Q: How can a helical minibinder grip a site made largely of strands and loops, where aromatic and aliphatic side chains lie among charges and backbone polar groups? The target is spore-associated protein A from Streptomyces.

Target sequence: MLKKSLAVAAATGMLALGSTTALAASKSTQLSNGVLTISADDGCTVSGNCGLYYSATTYKKTGGSTVSVQLAMTTGNALYTDSLKSISAGQTLSKSWGGLRKSDTADCTIAGYMKASTGNYYTPNLNVC

Starting binder: SSEMLEAMAEVLKQFIYSVKRIIAVLKRMYARILASSGGGSAKDQKKLRELQEDIRDFQQELKDYQEALAEVEEAMAELAQ

Co-folded model of the target and the binder:
């Protein structure tokens, strides 16, 4: 159905480069009513553990009516899901997935996703290795 | 335009890839519950139902995205003539 294709109007990858002491990366999908982002920091810089990454899924709602959403992430080997939350235009929801092992990803990538009453939405893949 | 269709195809391929990964994880979770306990407890039965519903929903979404991608690829082929 082309309705879901319109909801993804343009997928954009955002690469956030940190300072010389930190590196942050992110990938985003532009939606008609907001922006869905998956981000990760290298464990070398966050905790001193280079085998880990610290990730979060974020949804910034820029328009549309209030909806219920569940933020999530997949490593290709597991799913991580937040509780169901309500969000209105102008609000941002974020869920940190904590420190997870790079070796537990299926292919060194993670993807954020969001289950919403209006449908499901997905970020591009983010390399965490 | 050709550039717009190519961008749409790439996003659809990305979504299809992500949905397939999620379905695979859900199916493995379902199988693990059956293998470990036979799904006998009330908690296990509730989880199995939730997983089956999720799998069905994602499978329908996958089909929708695959059909949308086929339409985009057909349009791209027509422009290439």
């Amino acid at each position: 159905m082309l309705k879901k294709s319109l909801a993804v109007a343009a997928a954009t990858g955002m690469l956030a480069l940190g300072s010389t002491t930190a590196l942050a990366a992110s990938k985003s999908t532009q939606l008609s009513n907001g922006v869905l982002t998956i981000s990760a920091d290298d464990g070398c810089t966050v905790s001193g553990n280079c085998g880990l990454y610290y990730s979060a899924t974020t949804y910034k709602k820029t328009g549309g009516s209030t909806v219920s959403v569940q933020l999530a992430m997949t490593t290709g080997n597991a799913l991580y899901t937040d509780s169901l939350k309500s969000i209105s235009a102008g609000q941002t929801l974020s869920k940190s997935w904590g420190g997870l092992r790079k070796s537990d990803t299926a292919d060194c990538t993670i993807a954020g996703y969001m289950k919403a009453s209006t449908g499901n939405y997905y970020t591009p893949n983010l390399n965490v290795c | 335009s050709s550039e717009m269709l190519e961008a749409m195809a790439e996003v659809l391929k990305q979504f299809i890839y992500s949905v397939k990964r999620i379905i695979a994880v859900l199916k493995r979770m379902y199988a693990r519950i059956l293998a470990s306990s036979g799904g006998g407890s009330a908690k296990d039965q509730k989880k199995l139902r939730e997983l089956q519903e999720d799998i069905r929903d994602f499978q329908q979404e996958l089909k929708d995205y695959q059909e949308a991608l086929a339409e985009v690829e057909e349009a791209m082929a027509e422009l290439a003539q």

A: It has to cover the greasy surfaces while finding partners for the polar groups it buries. This 81-residue binder lays its first helix across target Leu79, Asp107 and Tyr122, and its second beside target Lys115 and Asn120. All structures and binding outcomes here are computed, and none is measured in an experiment.

Q: With the start as the working design, what does Ser18Phe do?

A: Binder Ser18, in the first helix, rests against target Tyr122. The variant is predicted to bind far worse and is set aside. No reliable bound arrangement emerges, perhaps because a phenyl ring needs more room than this position offers.

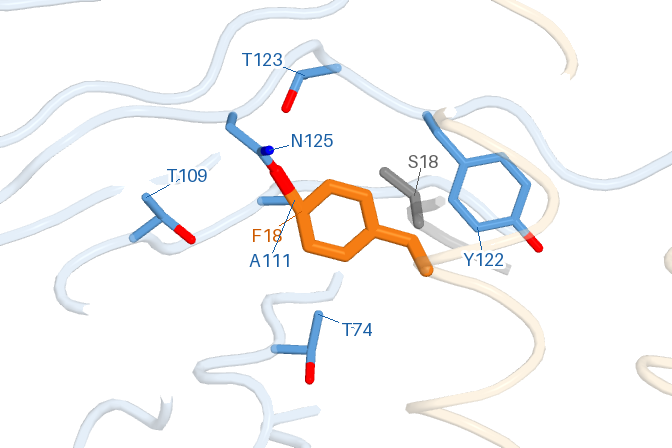
Ser18Phe near target Ala111, Tyr122 and Asn125, with the old side chain gray, the new one orange and target residues blue. In every panel, a dashed line is a polar contact in that particular model; only those that persist from model to model count as bonds in the text.

Q: What about Leu12Gln/Phe15Leu/Arg21Tyr, all in the first helix?

A: Binder Leu12 has no steady partner, and Phe15 touches target Thr29 and Tyr122. Binder Arg21 forms a salt bridge with target Asp107 and hydrogen bonds to Thr109 and the Thr75 backbone. The combination ranks far lower. The binder cannot be placed with confidence; losing the arginine's polar network may contribute, but the substitutions are not separated.

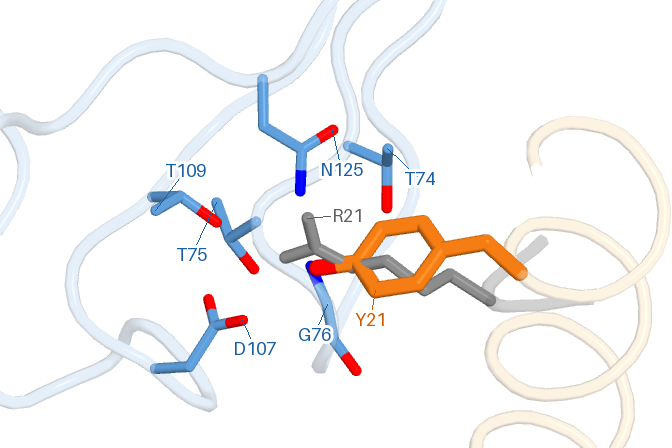
Arg21Tyr beside target Thr75, Asp107 and Thr109.

Q: And Phe15Asn alone?

A: This removes the ring lying against target Thr29 and Tyr122. It is predicted to bind better and becomes the working design. Asn15 still meets target Tyr122, while binder Val11, Tyr65 and Ala68 gain contacts with target Met14, Val8 and Ser5, respectively. That added packing may outweigh the loss of Tyr65's hydrogen bond to the target Asn120 backbone.

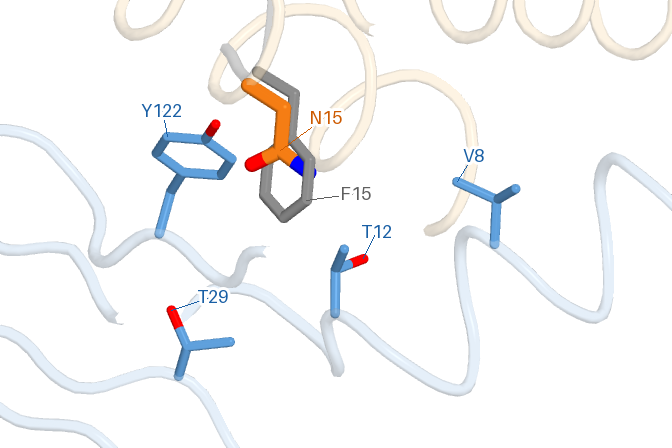
Phe15Asn with target Val8, Thr29 and Tyr122.

Q: How does Ala68His fare?

A: In the second helix, Ala68 touches target Ser5 and hydrogen bonds to it through its own backbone. The ranking hardly moves, so alanine stays. Histidine finds no lasting partner, and packing on target Leu6 and Val8 disappears too, suggesting that these particular contacts are worth little.

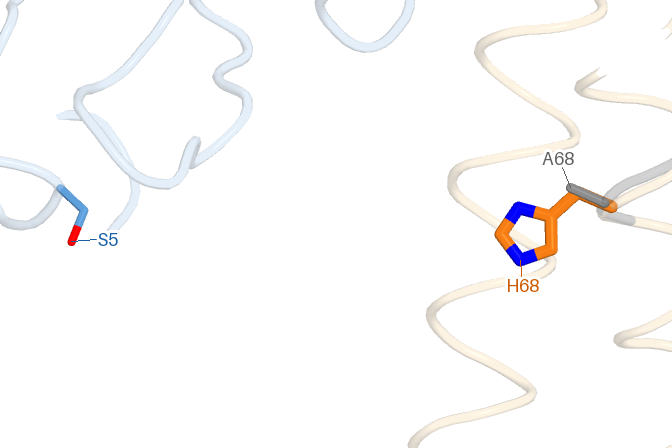
Ala68His next to target Ser5.

Q: What happens with Met4Arg?

A: Met4, early in the first helix, makes no consistent target contact. Predicted binding is about the same, and the substitution is not kept. Arginine is equally unengaged, and contacts elsewhere with target Leu6, Val8 and Met14 fall away at no evident cost.

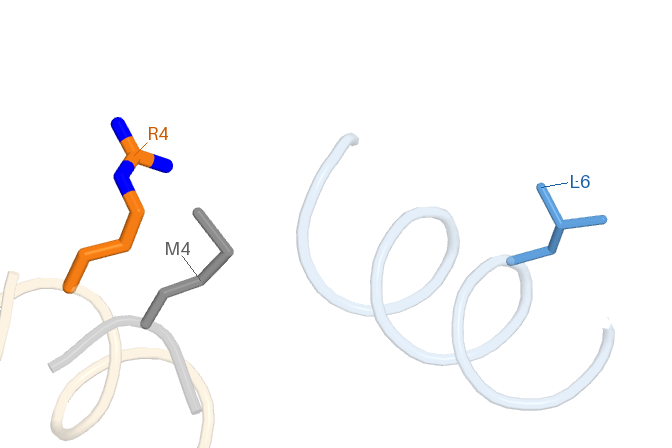
Met4Arg near target Leu6.

Q: What comes of Tyr17Thr/Arg21Leu/Asp54Thr?

A: Binder Tyr17 hydrogen bonds to target Asp107 and touches Asn125, while Arg21 bonds to target Thr75, Asp107, Thr109 and Asn125. Asp54, on the second helix, pairs with target Lys115. This step is predicted to destabilize the complex greatly. Thr17 and Leu21 only graze the target, and Thr54 loses touch. Removing both salt bridges and the neighboring hydrogen bonds is a likely cause, though each substitution's share is unknown.

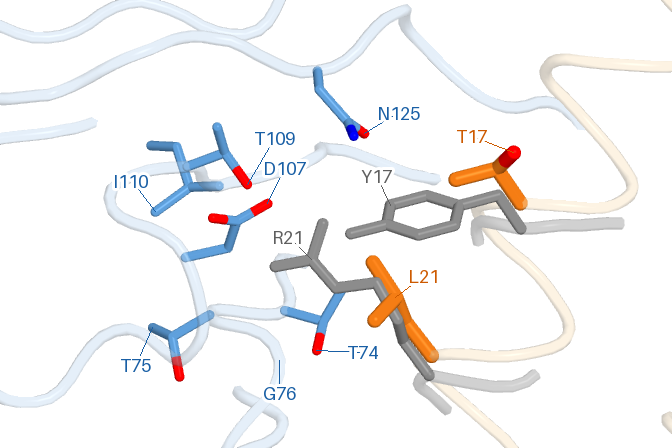
Arg21Leu and Tyr17Thr with target Gly76, Asp107, Thr109 and Asn125.

Q: And Ala75Glu?

A: Ala75, late in the second helix, touches target Leu2. The variant ranks about level and is not adopted. Glutamate holds no steady contact, so the alanine's packing is probably dispensable.

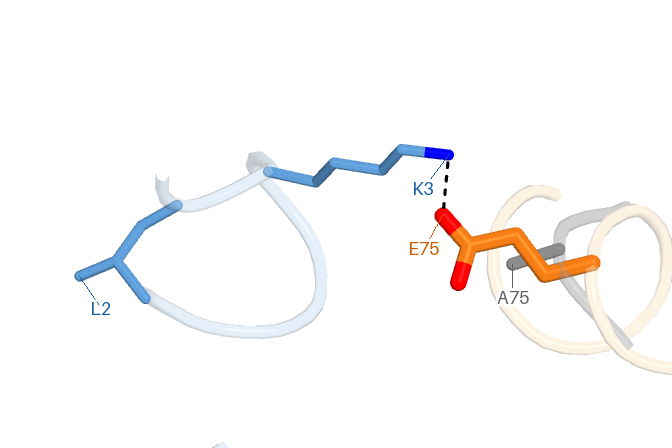
Ala75Glu near target Leu2 and Lys3.

Q: What does Asn15Leu do?

A: Binder Asn15 lies against target Tyr122. Leucine is predicted to weaken binding sharply. It only brushes that ring, and although binder Tyr17 gains a hydrogen bond to target Asn125, it loses the one to Asp107. Contacts of binder Gln14 with target Pro124 and binder Ile22 with target Leu79 also go. Leucine's shape may seat the helix differently.

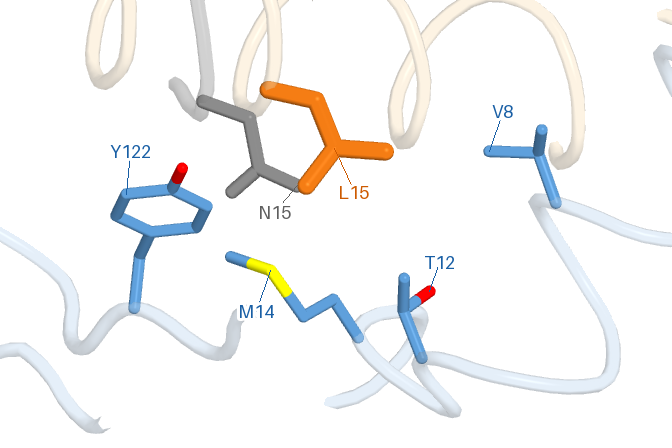
Asn15Leu with target Met14 and Tyr122.

Q: How about Asn15Phe/Leu51Ile/Tyr65Phe?

A: Binder Asn15 touches target Tyr122. On the second helix, Tyr65 touches target Val8 and Tyr122, and Leu51 has no steady partner. The trio ranks higher and becomes the working design. Both phenylalanines pack against target Met14 and Tyr122, while Ile51 stays out of contact. Binder Phe58 now reaches Tyr122, and binder Gln14 and Ser18 gain hydrogen bonds to target Asn125. An aromatic cluster around the tyrosine plausibly helps, but no single substitution can take the credit.

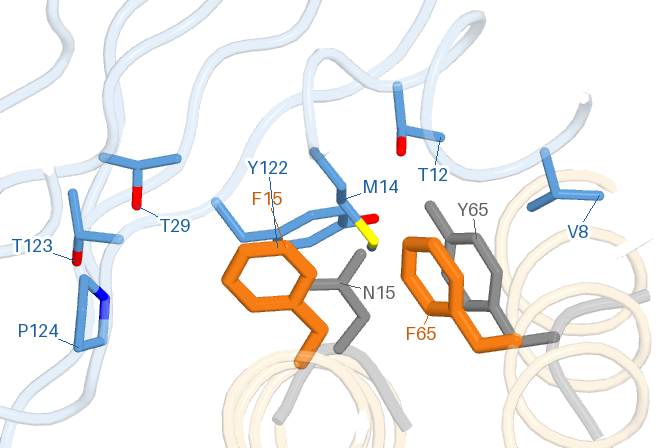
Tyr65Phe and Asn15Phe with target Val8, Met14 and Tyr122.

Q: What follows from Phe15Gly?

A: The restored binder Phe15 leans on target Met14 and Tyr122. With glycine, the design is predicted to bind far worse. The position loses contact, and the new bonds to target Asn125 vanish along with binder Phe58's packing on Tyr122. Glycine probably leaves a gap and makes the helix less stable.

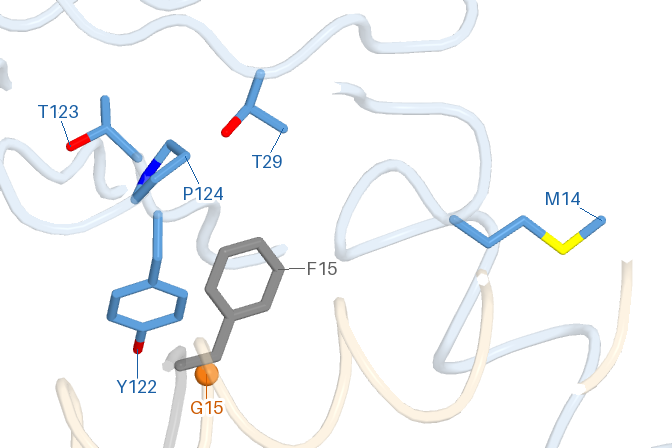
Phe15Gly beside target Met14, Tyr122 and Thr123.

Q: Does Leu26Ile change anything?

A: Leu26, in the first helix, sits against target Leu79. The variant ranks lower, so leucine stays. Isoleucine touches the same residue, and the contacts do not explain the difference.

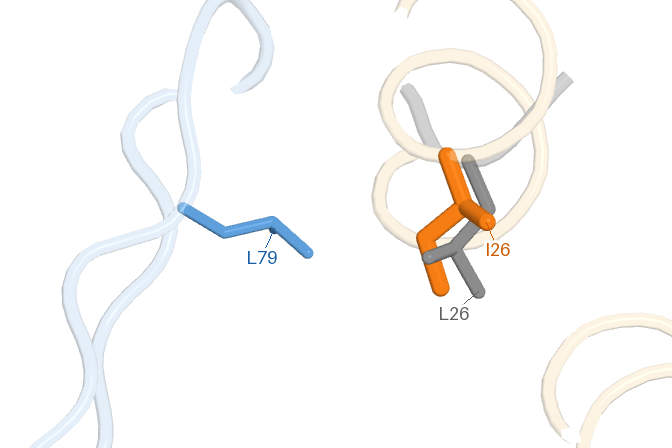
Leu26Ile next to target Leu79.

Q: What about Tyr17Gln/Arg21Gln/Ile22Met?

A: Binder Tyr17 and Arg21 both engage target Asp107 and its surroundings, and Ile22 nestles among target Thr74, Leu79 and Tyr113. A large weakening of binding is predicted. With no dependable model of the complex, the cause is uncertain, but polar and nonpolar contacts may be disrupted together.

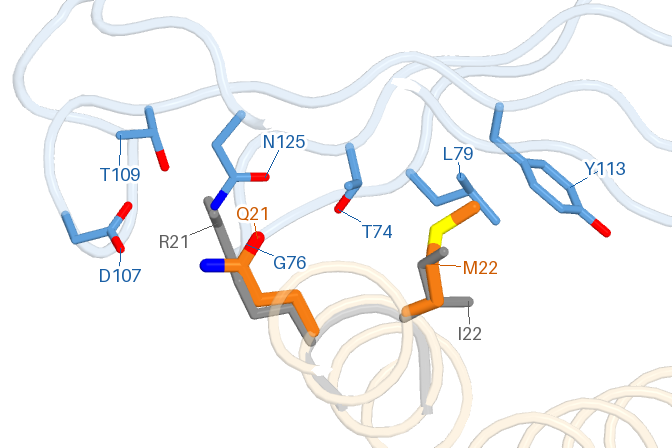
Arg21Gln and Ile22Met with target Thr74, Leu79, Asp107 and Tyr113.

Q: And Ile22Phe by itself?

A: This replaces the binder side chain that meets target Thr74, Leu79 and Tyr113. It ranks far lower. No convincing placement of the binder is found, and since both residues are hydrophobic, the ring's size or flatness is the likely trouble.

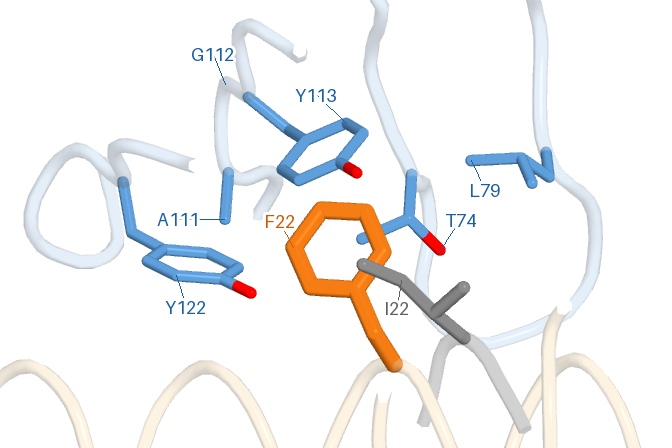
Ile22Phe among target Thr74, Leu79, Ala111 and Tyr113.

Q: How does Glu61Asp fare?

A: Glu61, on the second helix, hydrogen bonds to target Asn120 and Tyr122 and packs against both. Aspartate is predicted to stabilize the complex and enters the working design. It keeps both hydrogen bonds, and binder Phe58 takes up packing on Asn120. The shorter side chain may hold the same acidic group in place while giving up less flexibility.

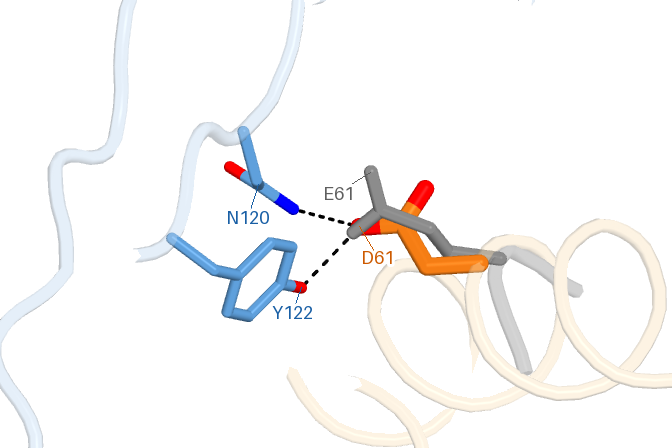
Glu61Asp with target Asn120 and Tyr122.

Q: What happens with Arg21Trp?

A: Binder Arg21 pairs with target Asp107, touches Gly76, and hydrogen bonds to Thr109 and the Thr75 backbone. Predicted binding is essentially unchanged, and arginine is retained. Tryptophan spreads over target Thr75, Gly76, Ala106, Asp107 and Thr109. Broad packing apparently makes up for the polar bonds, so the lost salt bridge alone may not explain the earlier steps that replace this arginine.

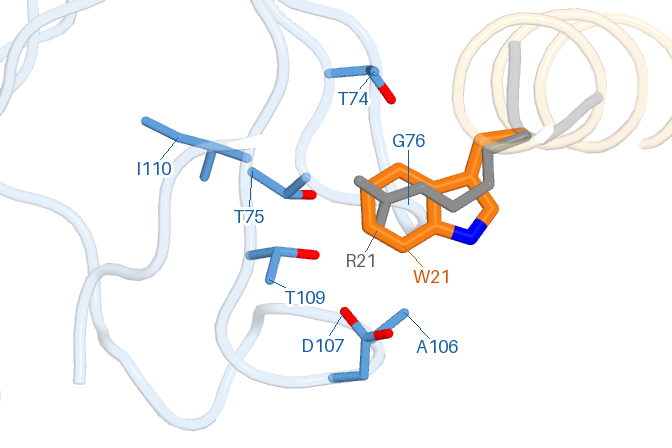
Arg21Trp with target Thr75, Gly76, Ala106, Asp107 and Thr109.

Q: And Val11Ala?

A: In the working design, Val11 of the first helix has no persistent target contact. The variant ranks about the same, and valine stays. Alanine makes no contact either. Binder Tyr17 gains packing on target Asn125 and binder Arg21 loses its bond to target Thr75, changes that seem minor or offsetting.

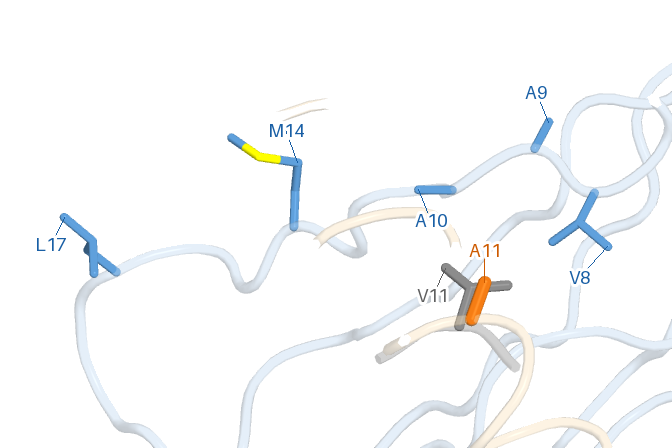
Val11Ala near target Val8, Met14 and Leu17.

Q: What does Ser18Val/Asp57Tyr/Ala68Lys do?

A: Binder Ser18 hydrogen bonds to target Asn125. On the second helix, Asp57 bonds to target Asn120, and Ala68 now has no partner. The step leaves predicted binding about level and is not carried forward. Val18 packs against target Ala111, Tyr57 skims Asn120, and Lys68 stays unengaged. New packing may balance the lost hydrogen bonds, though individual effects could be hidden.

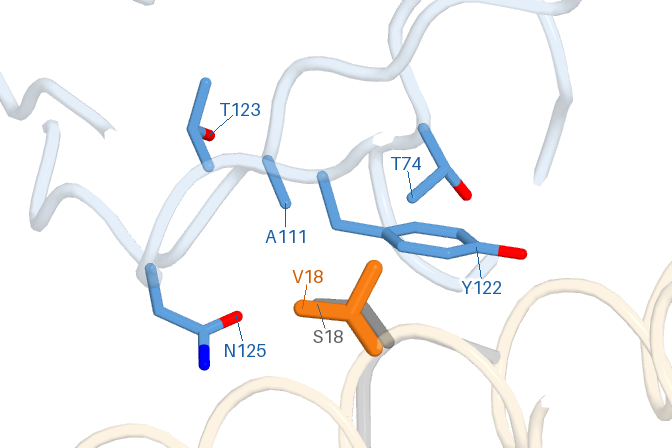
Ser18Val beside target Ala111, Tyr122 and Asn125.

Q: How about Asp61Leu?

A: Binder Asp61 hydrogen bonds to target Asn120 and Tyr122. Leucine is predicted to bind far worse. No trustworthy bound structure results, probably because a nonpolar side chain cannot make the bonds that both aspartate and glutamate supply.

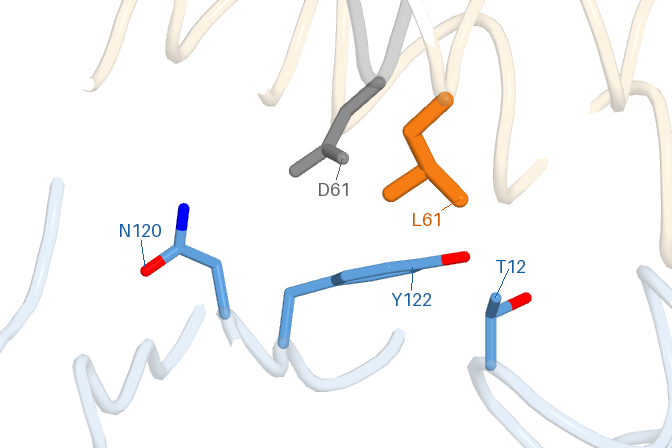
Asp61Leu with target Asn120 and Tyr122.

Q: Which design ranks highest overall?

A: It is the working design reached with Glu61Asp, which is predicted to bind far better than the start. It differs by Leu51Ile/Glu61Asp/Tyr65Phe, position 15 having returned to phenylalanine.

Final binder: SSEMLEAMAEVLKQFIYSVKRIIAVLKRMYARILASSGGGSAKDQKKLREIQEDIRDFQQDLKDFQEALAEVEEAMAELAQ

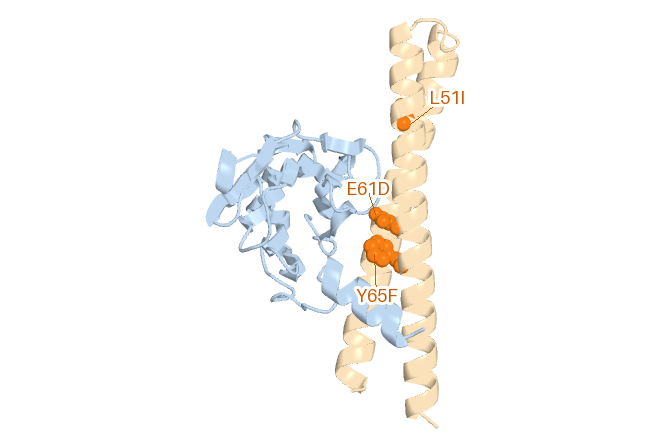
The final complex, with the target pale blue, the binder pale orange and the side chains that differ from the start as orange spheres.

Q: So what does this target want from a binder?

A: The predictions favor surrounding target Tyr122 with phenylalanines at binder positions 15, 58 and 65, plus a short acid at 61 that hydrogen bonds to it and to target Asn120. Position 15 appears to depend on context: asparagine outranks phenylalanine in the starting binder, yet phenylalanine belongs to the best combination.

Along the first helix, they favor isoleucine at 22 and leucine at 26 against the patch around target Leu79, and a compact residue at 18. Binder Tyr17 and Arg21 engage the loop carrying target Asp107, where tryptophan at 21 serves about as well. Binder Asp54 pairs with target Lys115, although its value, like that of Tyr17, is never isolated.

They disfavor phenylalanine at binder positions 18 and 22, leucine or glycine at 15, isoleucine at 26, leucine at 61, and stripping the polar contacts at 17, 21 and 54 together. The substitutions tried at 4, 11, 68 and 75 make little predicted difference.